# Editing a nanobody against a Bacillaceae minor capsid protein

The site on this minor capsid protein is built from β-strands and adjoining loops, where polar side chains and exposed backbone mingle with nonpolar patches. A binder must cover the nonpolar surface while compensating any polar groups that it cuts off from water.

Target sequence: MDFLDRMMDYIEANVSLYKPMRVGILGDGDSIAIRPTPGTPPDGYLAGGRLRNYPFQILTQHSNAGVAYQTLETITKAIDGLENRAIVSSDGSFVFVKCEVYTTPNFVEVTSQGHHVYTAIYQAELLIEKEV

Starting nanobody (VHH): QVQLQESGGGLVQPGGSLRLSCAASGSTFRIIIMGWYRQVPGKERELVATISNEGKTIFADSARGRFTISRGNAKNTVYLQMNNLKPEDTAVYYCWSFEASISGDETWGQGTQVTVSS

Computed backbone of the complex, before any changes:
């Protein structure tokens, strides 16, 4: 199920980013990452019938705290409230229903190399096709 | 380091109610979400409900409408009010917390048994 890759494509097309986003973990230096929240099943949580709840997280890391925070705020504004197939699967593995911010940008830490890290958590609702 | 302690589990008849409590201790200032998962032996652990530090909630479909989740005033305690309990709600219920960290650290409680039977 290609939801995170399609969400990343959407963000990169609609938000000016200081670095390309990564799926998984933050890199060294200035970096942006997107990932499922820890423990999330590959297709999210069952929420009724074919509906799945898919929580995911975005992290920003930058030597300038204002840049890390503002980038995450801009991403949040771009994706909070998306609905009605705004994110389109490349292989038909899901239908996008909506996305909402779950926790607004929060400070995480300053790394040993002086980079400021912020995070926000979002929830998406997806319809997942099942084989019979 | 965070530790979670559940309480409030037990035996209840169908249609009954239970309130689960979870207290977090240790380095709790980074916790941004708390909640509850449950597990039946031989099955995957599944979401029941979570609540963020801003009060936003998520429920699994099986819990929506019957269960409510809240945080205590100090925000280090989470409560799950379970109403109209059914035999299929029988499981070990685990408190869960998620920290604002680079690794996205989660912490699990030891679990509390909820049994719904006549």
């Amino acid at each position: 199920m290609d939801f995170l890759d399609r969400m990343m494509d959407y963000i990169e097309a609609n938000v000016s980013l200081y670095k390309p986003m990564r799926v998984g973990i933050l890199g060294d230096g200035d970096s942006i990452a997107i990932r499922p929240t820890p423990g999330t099943p590959p297709d999210g949580y069952l929420a009724g019938g074919r509906l799945r709840n898919y929580p995911f997280q975005i992290l920003t890391q930058h030597s300038n705290a204002g840049v890390a925070y503002q980038t995450l705020e801009t991403i949040t504004k771009a994706i909070d409230g998306l609905e009605n197939r705004a994110i389109v699967s490349s292989d038909g593995s899901f239908v996008f229903v909506k996305c909402e911010v779950y926790t607004t940008p929060n400070f995480v830490e300053v790394t040993s190399q002086g980079h400021h890290v912020y995070t926000a958590i979002y929830q998406a609702e997806l319809l997942i096709e099942k084989e019979v | 380091q965070v530790q979670l302690q559940e309480s409030g589990g037990g035996l209840v008849q169908p249609g009954g109610s239970l309130r689960l409590s979870c207290a977090a201790s240790g380095s709790t200032f980074r916790i941004i979400i708390m909640g509850w998962y449950r597990q039946v032996p031989g099955k995957e652990r599944e979401l029941v409900a979570t609540i963020s530090n801003e009060g936003k909630t998520i429920f699994a479909d099986s819990a929506r409408g019957r269960f409510t989740i809240s945080r205590g005033n100090a925000k280090n305690t989470v409560y799950l009010q379970m109403n109209n309990l059914k035999p299929e709600d029988t499981a070990v219920y685990y408190c869960w917390s998620f920290e604002a960290s680079i690794s996205g650290d989660e912490t699990w409680g030891q679990g509390t048994q909820v049994t719904v039977s006549s």

Each binding outcome below comes from a computed assessment of a predicted structure, and neither structures nor outcomes are measured. Residues are numbered sequentially along each chain, without an antibody numbering scheme.

At the start, the binder's CDR2 lies against target Tyr102, CDR1 reaches target Thr103, Val108 and Ile121, and CDR3 spans target Arg35, Pro38 and Val117. The framework packs against target Tyr45. Each variant edits the incumbent, the best design so far, and is compared with it.

## Ile58→Leu + Ala100→Leu + Glu106→Tyr

Binder Ile58, in CDR2, packs against target Tyr102 and Gln123. In CDR3, Ala100 grazes target Phe107, Val108 and Thr119, while Glu106 grazes target Pro38 and Gly39. The variant outperforms the start in silico by a wide margin and becomes the incumbent.

Leu58 keeps the same partners, Leu100 packs against target Asn106 and Val108, and Tyr106 covers target Pro38 and Gly39. Turning glancing contacts into nonpolar packing probably helps, although this comparison cannot divide the credit.

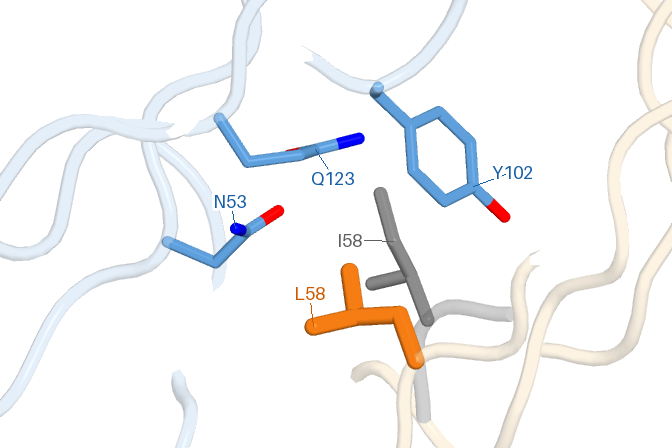
Ile58→Leu near target Asn53, Tyr102 and Gln123, with the old side chain gray, the new one orange and target residues blue. These views use one predicted model apiece and draw its polar contacts as dashes; the text counts only contacts that most of the models share.

## Glu54→His

Binder Glu54, in CDR2, packs against target Thr104 and hydrogen-bonds to its side chain and backbone. Predicted affinity is essentially unchanged, and the incumbent stays.

His54 makes no persistent target contact. The glutamate's bonds may add little because water competes for the same polar groups.

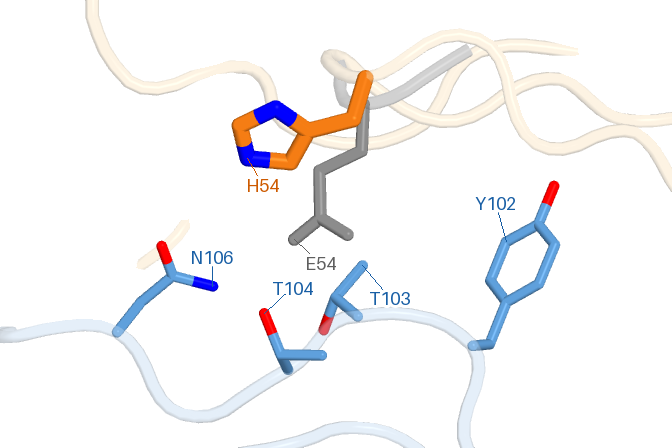
Glu54→His beside target Tyr102, Thr103, Thr104 and Asn106.

## Arg30→Gly + Leu58→Ile + Leu100→Ala

In the incumbent, CDR1 Arg30 only brushes target Val108. Binder Leu58 packs against target Tyr102 and Gln123, and Leu100 against target Asn106 and Val108. These edits are expected to reduce affinity and are dropped.

Gly30 has no lasting contact, Ile58 retains its partners, and Ala100 merely skims target Val108 and Thr119. Thinner coverage around target Val108 is a plausible cause, but no edit is isolated.

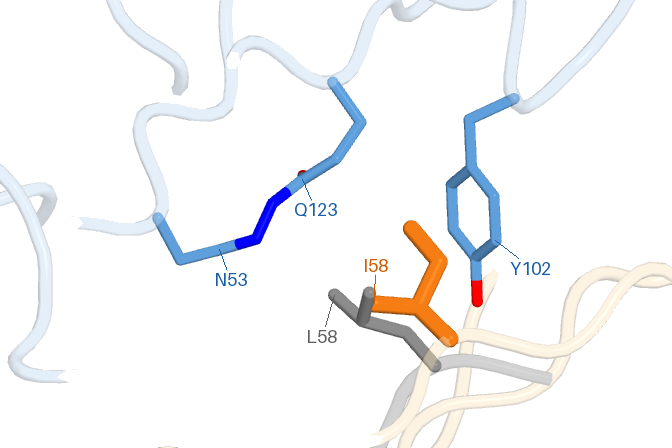
Leu58→Ile with target Asn53, Tyr102 and Gln123.

## Ile32→Phe + Trp96→Tyr

Binder Ile32, in CDR1, makes marginal contact with target Ile121, and Trp96, in CDR3, has no consistent partner. The pair outperforms the incumbent in silico, and both edits are carried forward.

Phe32 packs against target Thr103, Asn106 and Ile121, while Tyr96 hydrogen-bonds to the backbone of target Pro38. Framework Arg45 also engages target Tyr45 and Leu46. Broader packing and a newly satisfied backbone carbonyl could each contribute.

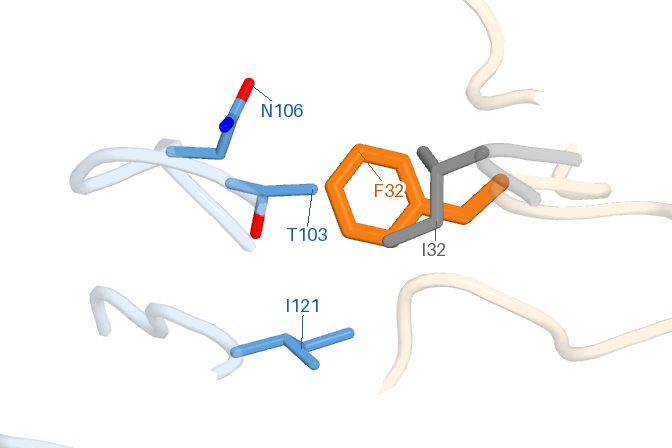
Ile32→Phe with target Thr103, Asn106 and Ile121.

## Phe98→Leu

Binder Phe98, in CDR3, packs against target Pro38 and Ile121. The edit is expected to enhance affinity, so this variant becomes the incumbent.

Leu98 keeps target Pro38 but gives up Ile121, and binder Phe32 gains packing against target Thr119. The smaller side chain may leave room for that ring to settle, suggesting that fit between neighbors matters more here than bulk.

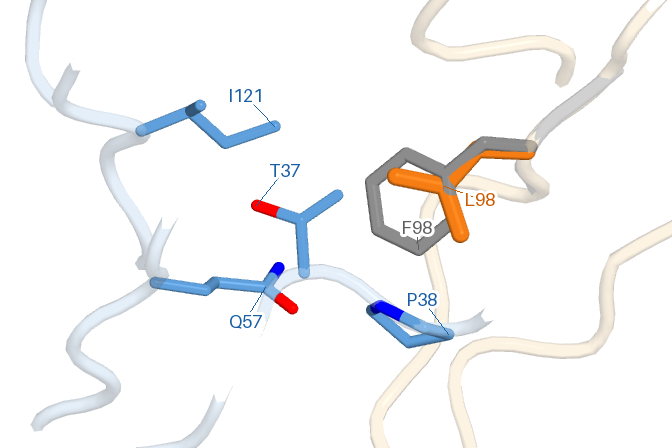
Phe98→Leu among target Thr37, Pro38, Gln57 and Ile121.

## Tyr106→Ser

The ring of binder Tyr106 rests on target Pro38 and Gly39. Serine underperforms severely in silico and is not retained.

Ser106 scarcely reaches either residue, and binder Phe32 and Arg45 also lose contacts. A proline ring followed by glycine offers a low, exposed surface that an aromatic face can cover, and serine is probably too small to do so.

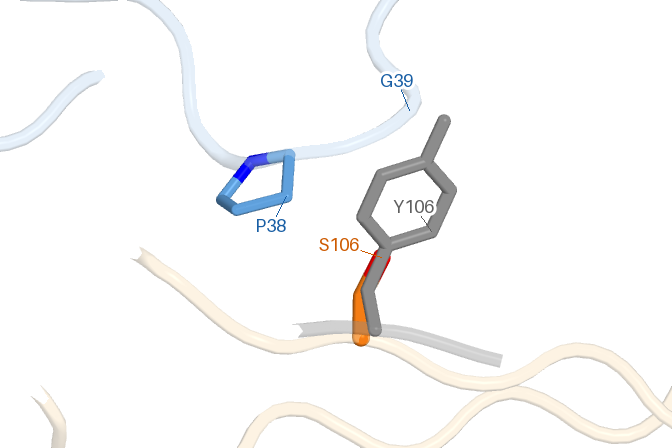
Tyr106→Ser beside target Pro38 and Gly39.

## Ile102→Val + Ser103→Glu

In CDR3, Ile102 packs against target Glu109 and Val117 and bonds through its backbone to target Arg35, which binder Ser103 lightly touches. The variant performs on a par with the incumbent in silico, and neither edit is kept.

Val102 preserves the isoleucine's contacts, while Glu103 sits near the like charge of target Glu109. Any repulsion appears small or offset.

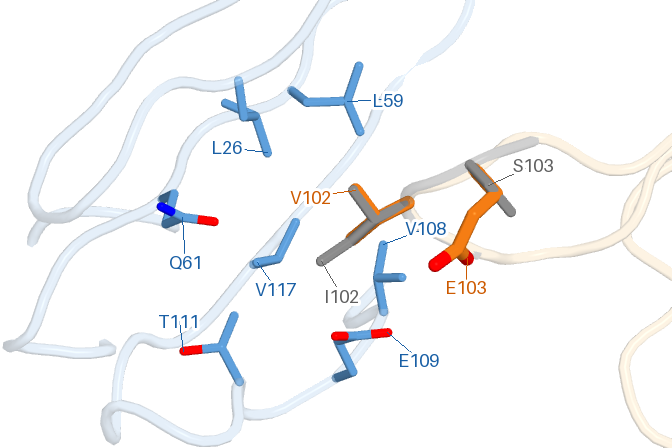
Ile102→Val + Ser103→Glu near target Leu26, Leu59, Gln61, Val108, Glu109, Thr111 and Val117.

## Phe32→Asn + Thr57→Val

Binder Phe32 packs against target Thr103, Asn106, Thr119 and Ile121, whereas CDR2 Thr57 grazes target Tyr102. Affinity is predicted to fall, leaving the incumbent in place.

Asn32 retains only a faint contact with target Thr103, and Val57 remains peripheral. Loss of the ring's packing is the likelier cause, although the edits are made together.

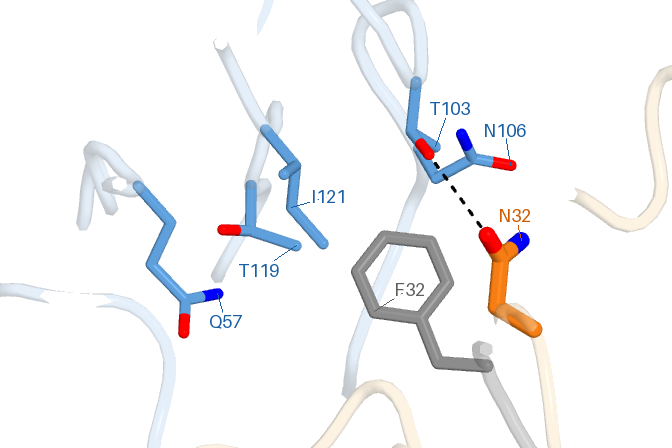
Phe32→Asn with target Gln57, Thr103, Asn106, Thr119 and Ile121.

## Tyr106→Glu

This edit restores the starting residue where binder Tyr106 covers target Pro38 and Gly39. It is expected to reduce affinity sharply and is discarded.

Glu106 packs against target Pro38 alone, and binder Arg30, Phe32 and Arg45 lose contacts. A flexible, charged side chain seems a poor cover for this patch. The isolated reversal suggests that tyrosine supplies much of the first variant's gain.

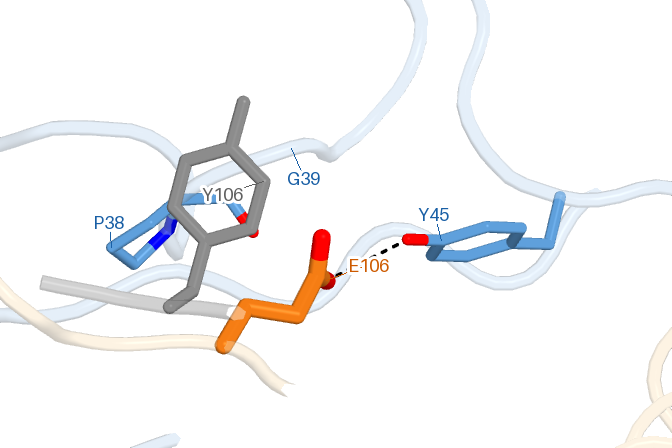
Tyr106→Glu with target Pro38, Gly39 and Tyr45.

## Arg30→Phe + Ile33→Leu + Leu58→Tyr

Binder Arg30 now hydrogen-bonds to the backbone of target Phe107 and Val108. CDR1 Ile33 packs against target Tyr102 and Ile121, and Leu58 against target Tyr102 and Gln123. The combination greatly underperforms in silico and is set aside.

Phe30 has no stable partner, and Leu33 loses target Ile121. Tyr58 leaves target Tyr102, keeps Gln123 and hydrogen-bonds to target Asn53 and Glu125. These new bonds apparently cannot offset the losses, for which no single edit can be blamed.

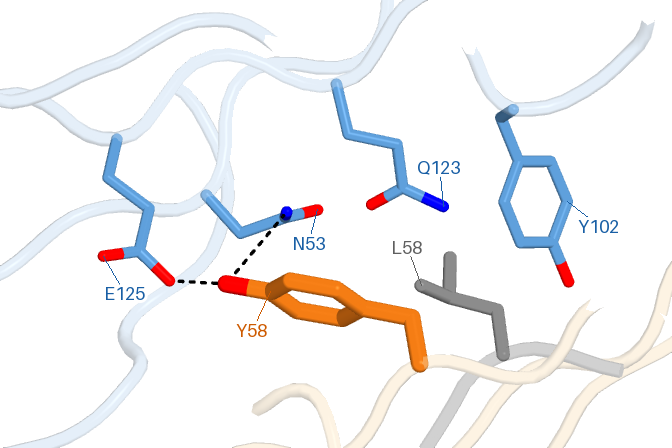
Leu58→Tyr with target Asn53, Tyr102, Gln123 and Glu125.

## Lys56→Ile + Leu58→Arg + Gly104→Ala

CDR2 Lys56 packs against target Tyr102 and hydrogen-bonds to it through both side chain and backbone. Binder Leu58 contacts target Tyr102 and Gln123, and CDR3 Gly104 skims target Arg35 and Pro38. A large drop in affinity is predicted, so the incumbent stands.

Ile56 loses only the side-chain bond. Arg58 adds a salt bridge to target Glu100 and a bond to the backbone of target Val101, while Ala104 packs against target Pro38. The contacts do not readily explain so large a loss.

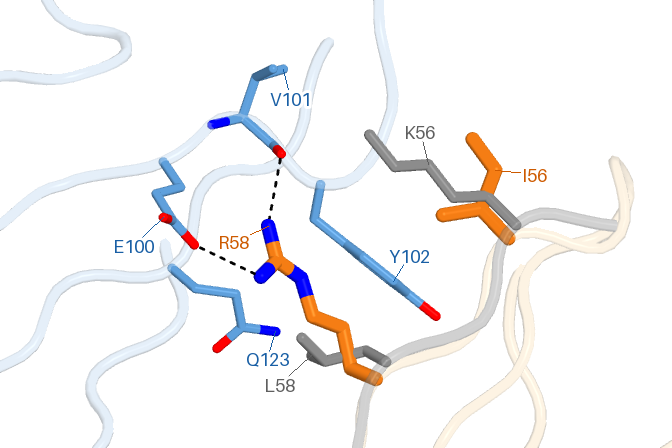
Leu58→Arg and Lys56→Ile with target Glu100, Val101, Tyr102 and Gln123.

## Tyr106→Gly

The edit removes the binder side chain that lies over target Pro38 and Gly39. In silico, the variant underperforms by a wide margin, and tyrosine stays.

Gly106 only brushes target Pro38. As with serine, the patch is left largely uncovered, and glycine may also loosen CDR3.

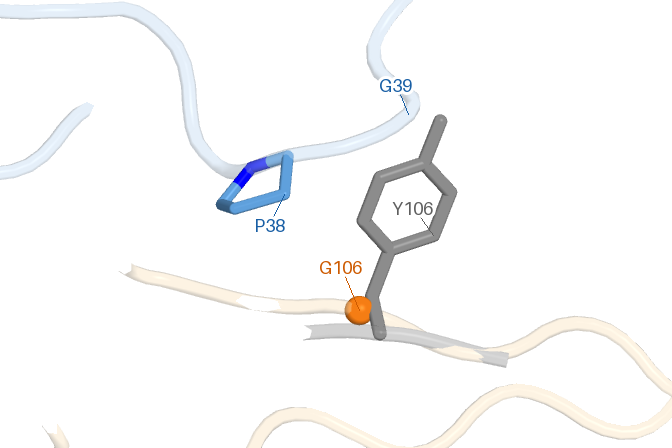
Tyr106→Gly beside target Pro38 and Gly39.

## Thr50→Met + Leu98→Tyr + Tyr106→Trp

CDR2 Thr50 hydrogen-bonds to target Tyr102 through its side chain and backbone. Binder Leu98 packs against target Pro38, and Tyr106 against target Pro38 and Gly39. Together the edits are expected to reduce affinity substantially, and none is kept.

Met50 trades hydrogen bonds for packing. Tyr98 adds contact with target Ile121 and a bond to target Gln57, while Trp106 keeps the tyrosine's partners. Binder Phe32 loses target Thr119, consistent with renewed crowding at position 98, though any of the edits could be responsible.

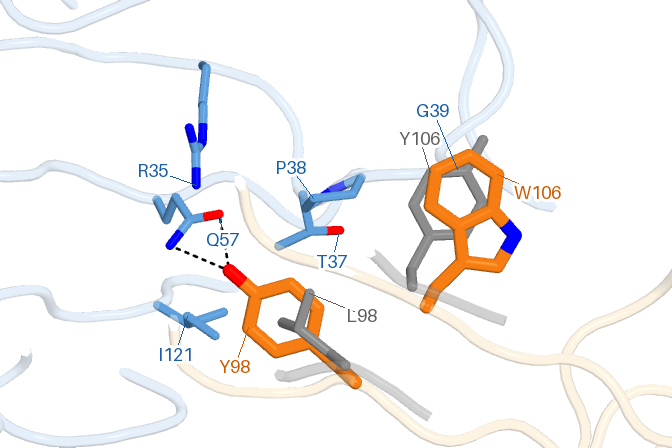
Leu98→Tyr and Tyr106→Trp with target Arg35, Thr37, Pro38, Gly39, Gln57 and Ile121.

## Phe32→His

Binder Phe32 spans target Thr103, Asn106, Thr119 and Ile121. Histidine underperforms it in silico and is not adopted.

His32 packs against target Thr103 alone. Together with the asparagine variant, this suggests that the patch favors a broad nonpolar face over a smaller polar group, even an aromatic one.

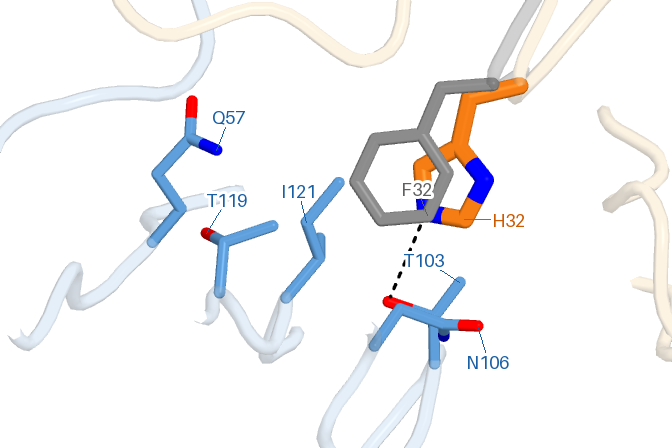
Phe32→His with target Gln57, Thr103, Asn106, Thr119 and Ile121.

## Thr57→Phe + Tyr106→Trp

Binder Thr57 lightly touches target Tyr102, and Tyr106 covers target Pro38 and Gly39. Predicted affinity falls steeply, and the incumbent is retained.

Phe57 stays peripheral and Trp106 packs against the same patch, but framework Tyr37 and Arg45 lose target Tyr45, and framework Glu44 loses its salt bridge to target Arg52. The larger indole may displace the framework, although tryptophan is not tested alone.

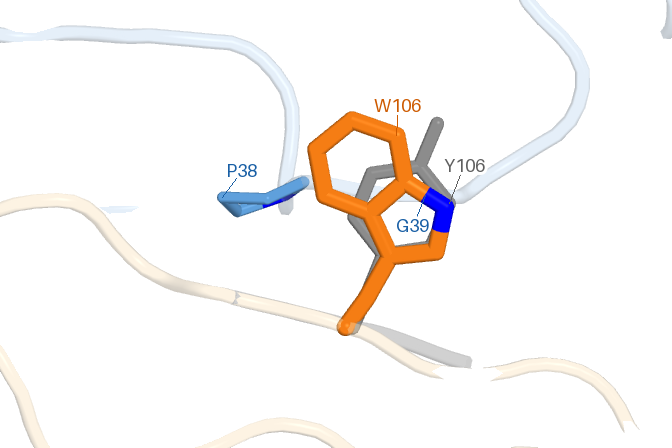
Tyr106→Trp beside target Pro38 and Gly39.

## Tyr96→Lys + Gly104→Ser + Tyr106→Arg

All these CDR3 residues meet target Pro38: Tyr96 bonds to its backbone, Gly104 grazes it and target Arg35, and Tyr106 covers it and target Gly39. The variant underperforms heavily in silico and is dropped.

Lys96 and Ser104 barely reach the proline, and Arg106 has no persistent contact. Binder Phe32 also loses target Thr119 and Ile121. Removing both rings probably loosens the wider interface.

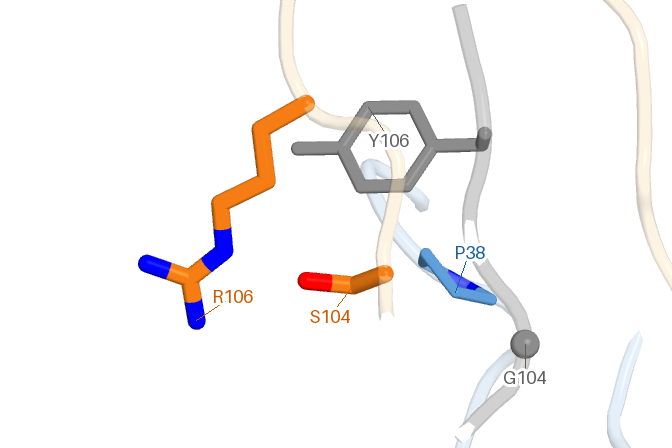
Tyr106→Arg and Gly104→Ser near target Pro38, with the old binder superposed on the new pose.

## Leu98→Met + Tyr106→Gly

Binder Leu98 and Tyr106 both pack against target Pro38, with the tyrosine extending to target Gly39. A major reduction in affinity is expected, and the edits are not carried forward.

Met98 contacts target Thr37, Pro38 and Ile121, while Gly106 hardly touches the proline. Glycine alone produces a large loss, so the methionine's extra packing appears unable to replace the ring.

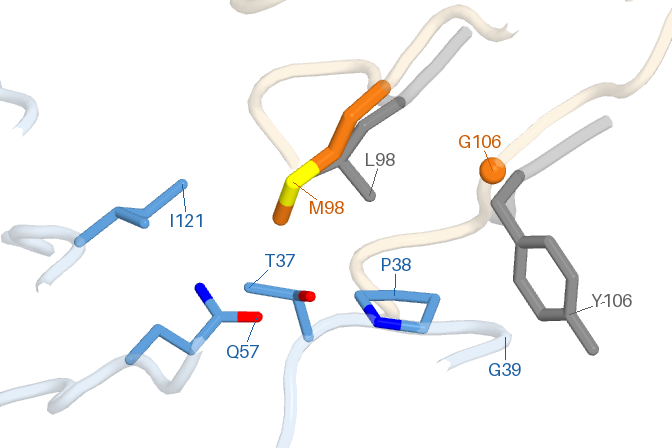
Leu98→Met + Tyr106→Gly with target Thr37, Pro38, Gly39, Gln57 and Ile121.

## What the target asks of a binder

The best design carries Ile32→Phe + Ile58→Leu + Trp96→Tyr + Phe98→Leu + Ala100→Leu + Glu106→Tyr. It far outperforms the start in silico, and its interface is predicted with confidence.

Final sequence: QVQLQESGGGLVQPGGSLRLSCAASGSTFRIFIMGWYRQVPGKERELVATISNEGKTLFADSARGRFTISRGNAKNTVYLQMNNLKPEDTAVYYCYSLELSISGDYTWGQGTQVTVSS

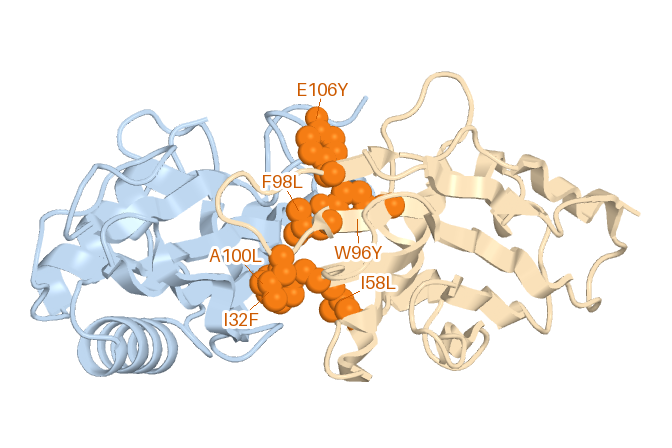
The final complex, with the target pale blue, the binder pale orange and side chains that differ from the start as orange spheres.

The predictions most clearly favor tyrosine at binder position 106, over target Pro38 and Gly39. They also favor phenylalanine at binder position 32, across target Thr103, Asn106, Thr119 and Ile121, with leucine in preference to phenylalanine at position 98.

Support for binder Tyr96 and Leu100 comes only from combined edits. The same holds for preserving binder Arg30's bonds to the target backbone and the arrangement around target Tyr102, where Thr50 and Lys56 supply hydrogen bonds and Ile33 and Leu58 supply nonpolar packing. Binder positions 54, 102 and 103 appear tolerant of the edits tried.

The predictions argue against small or charged residues at binder position 106 and smaller polar ones at 32, and give no support to tryptophan at 106. Added salt bridges or hydrogen bonds do not by themselves signal better predicted binding, which here depends most clearly on well-fitted packing.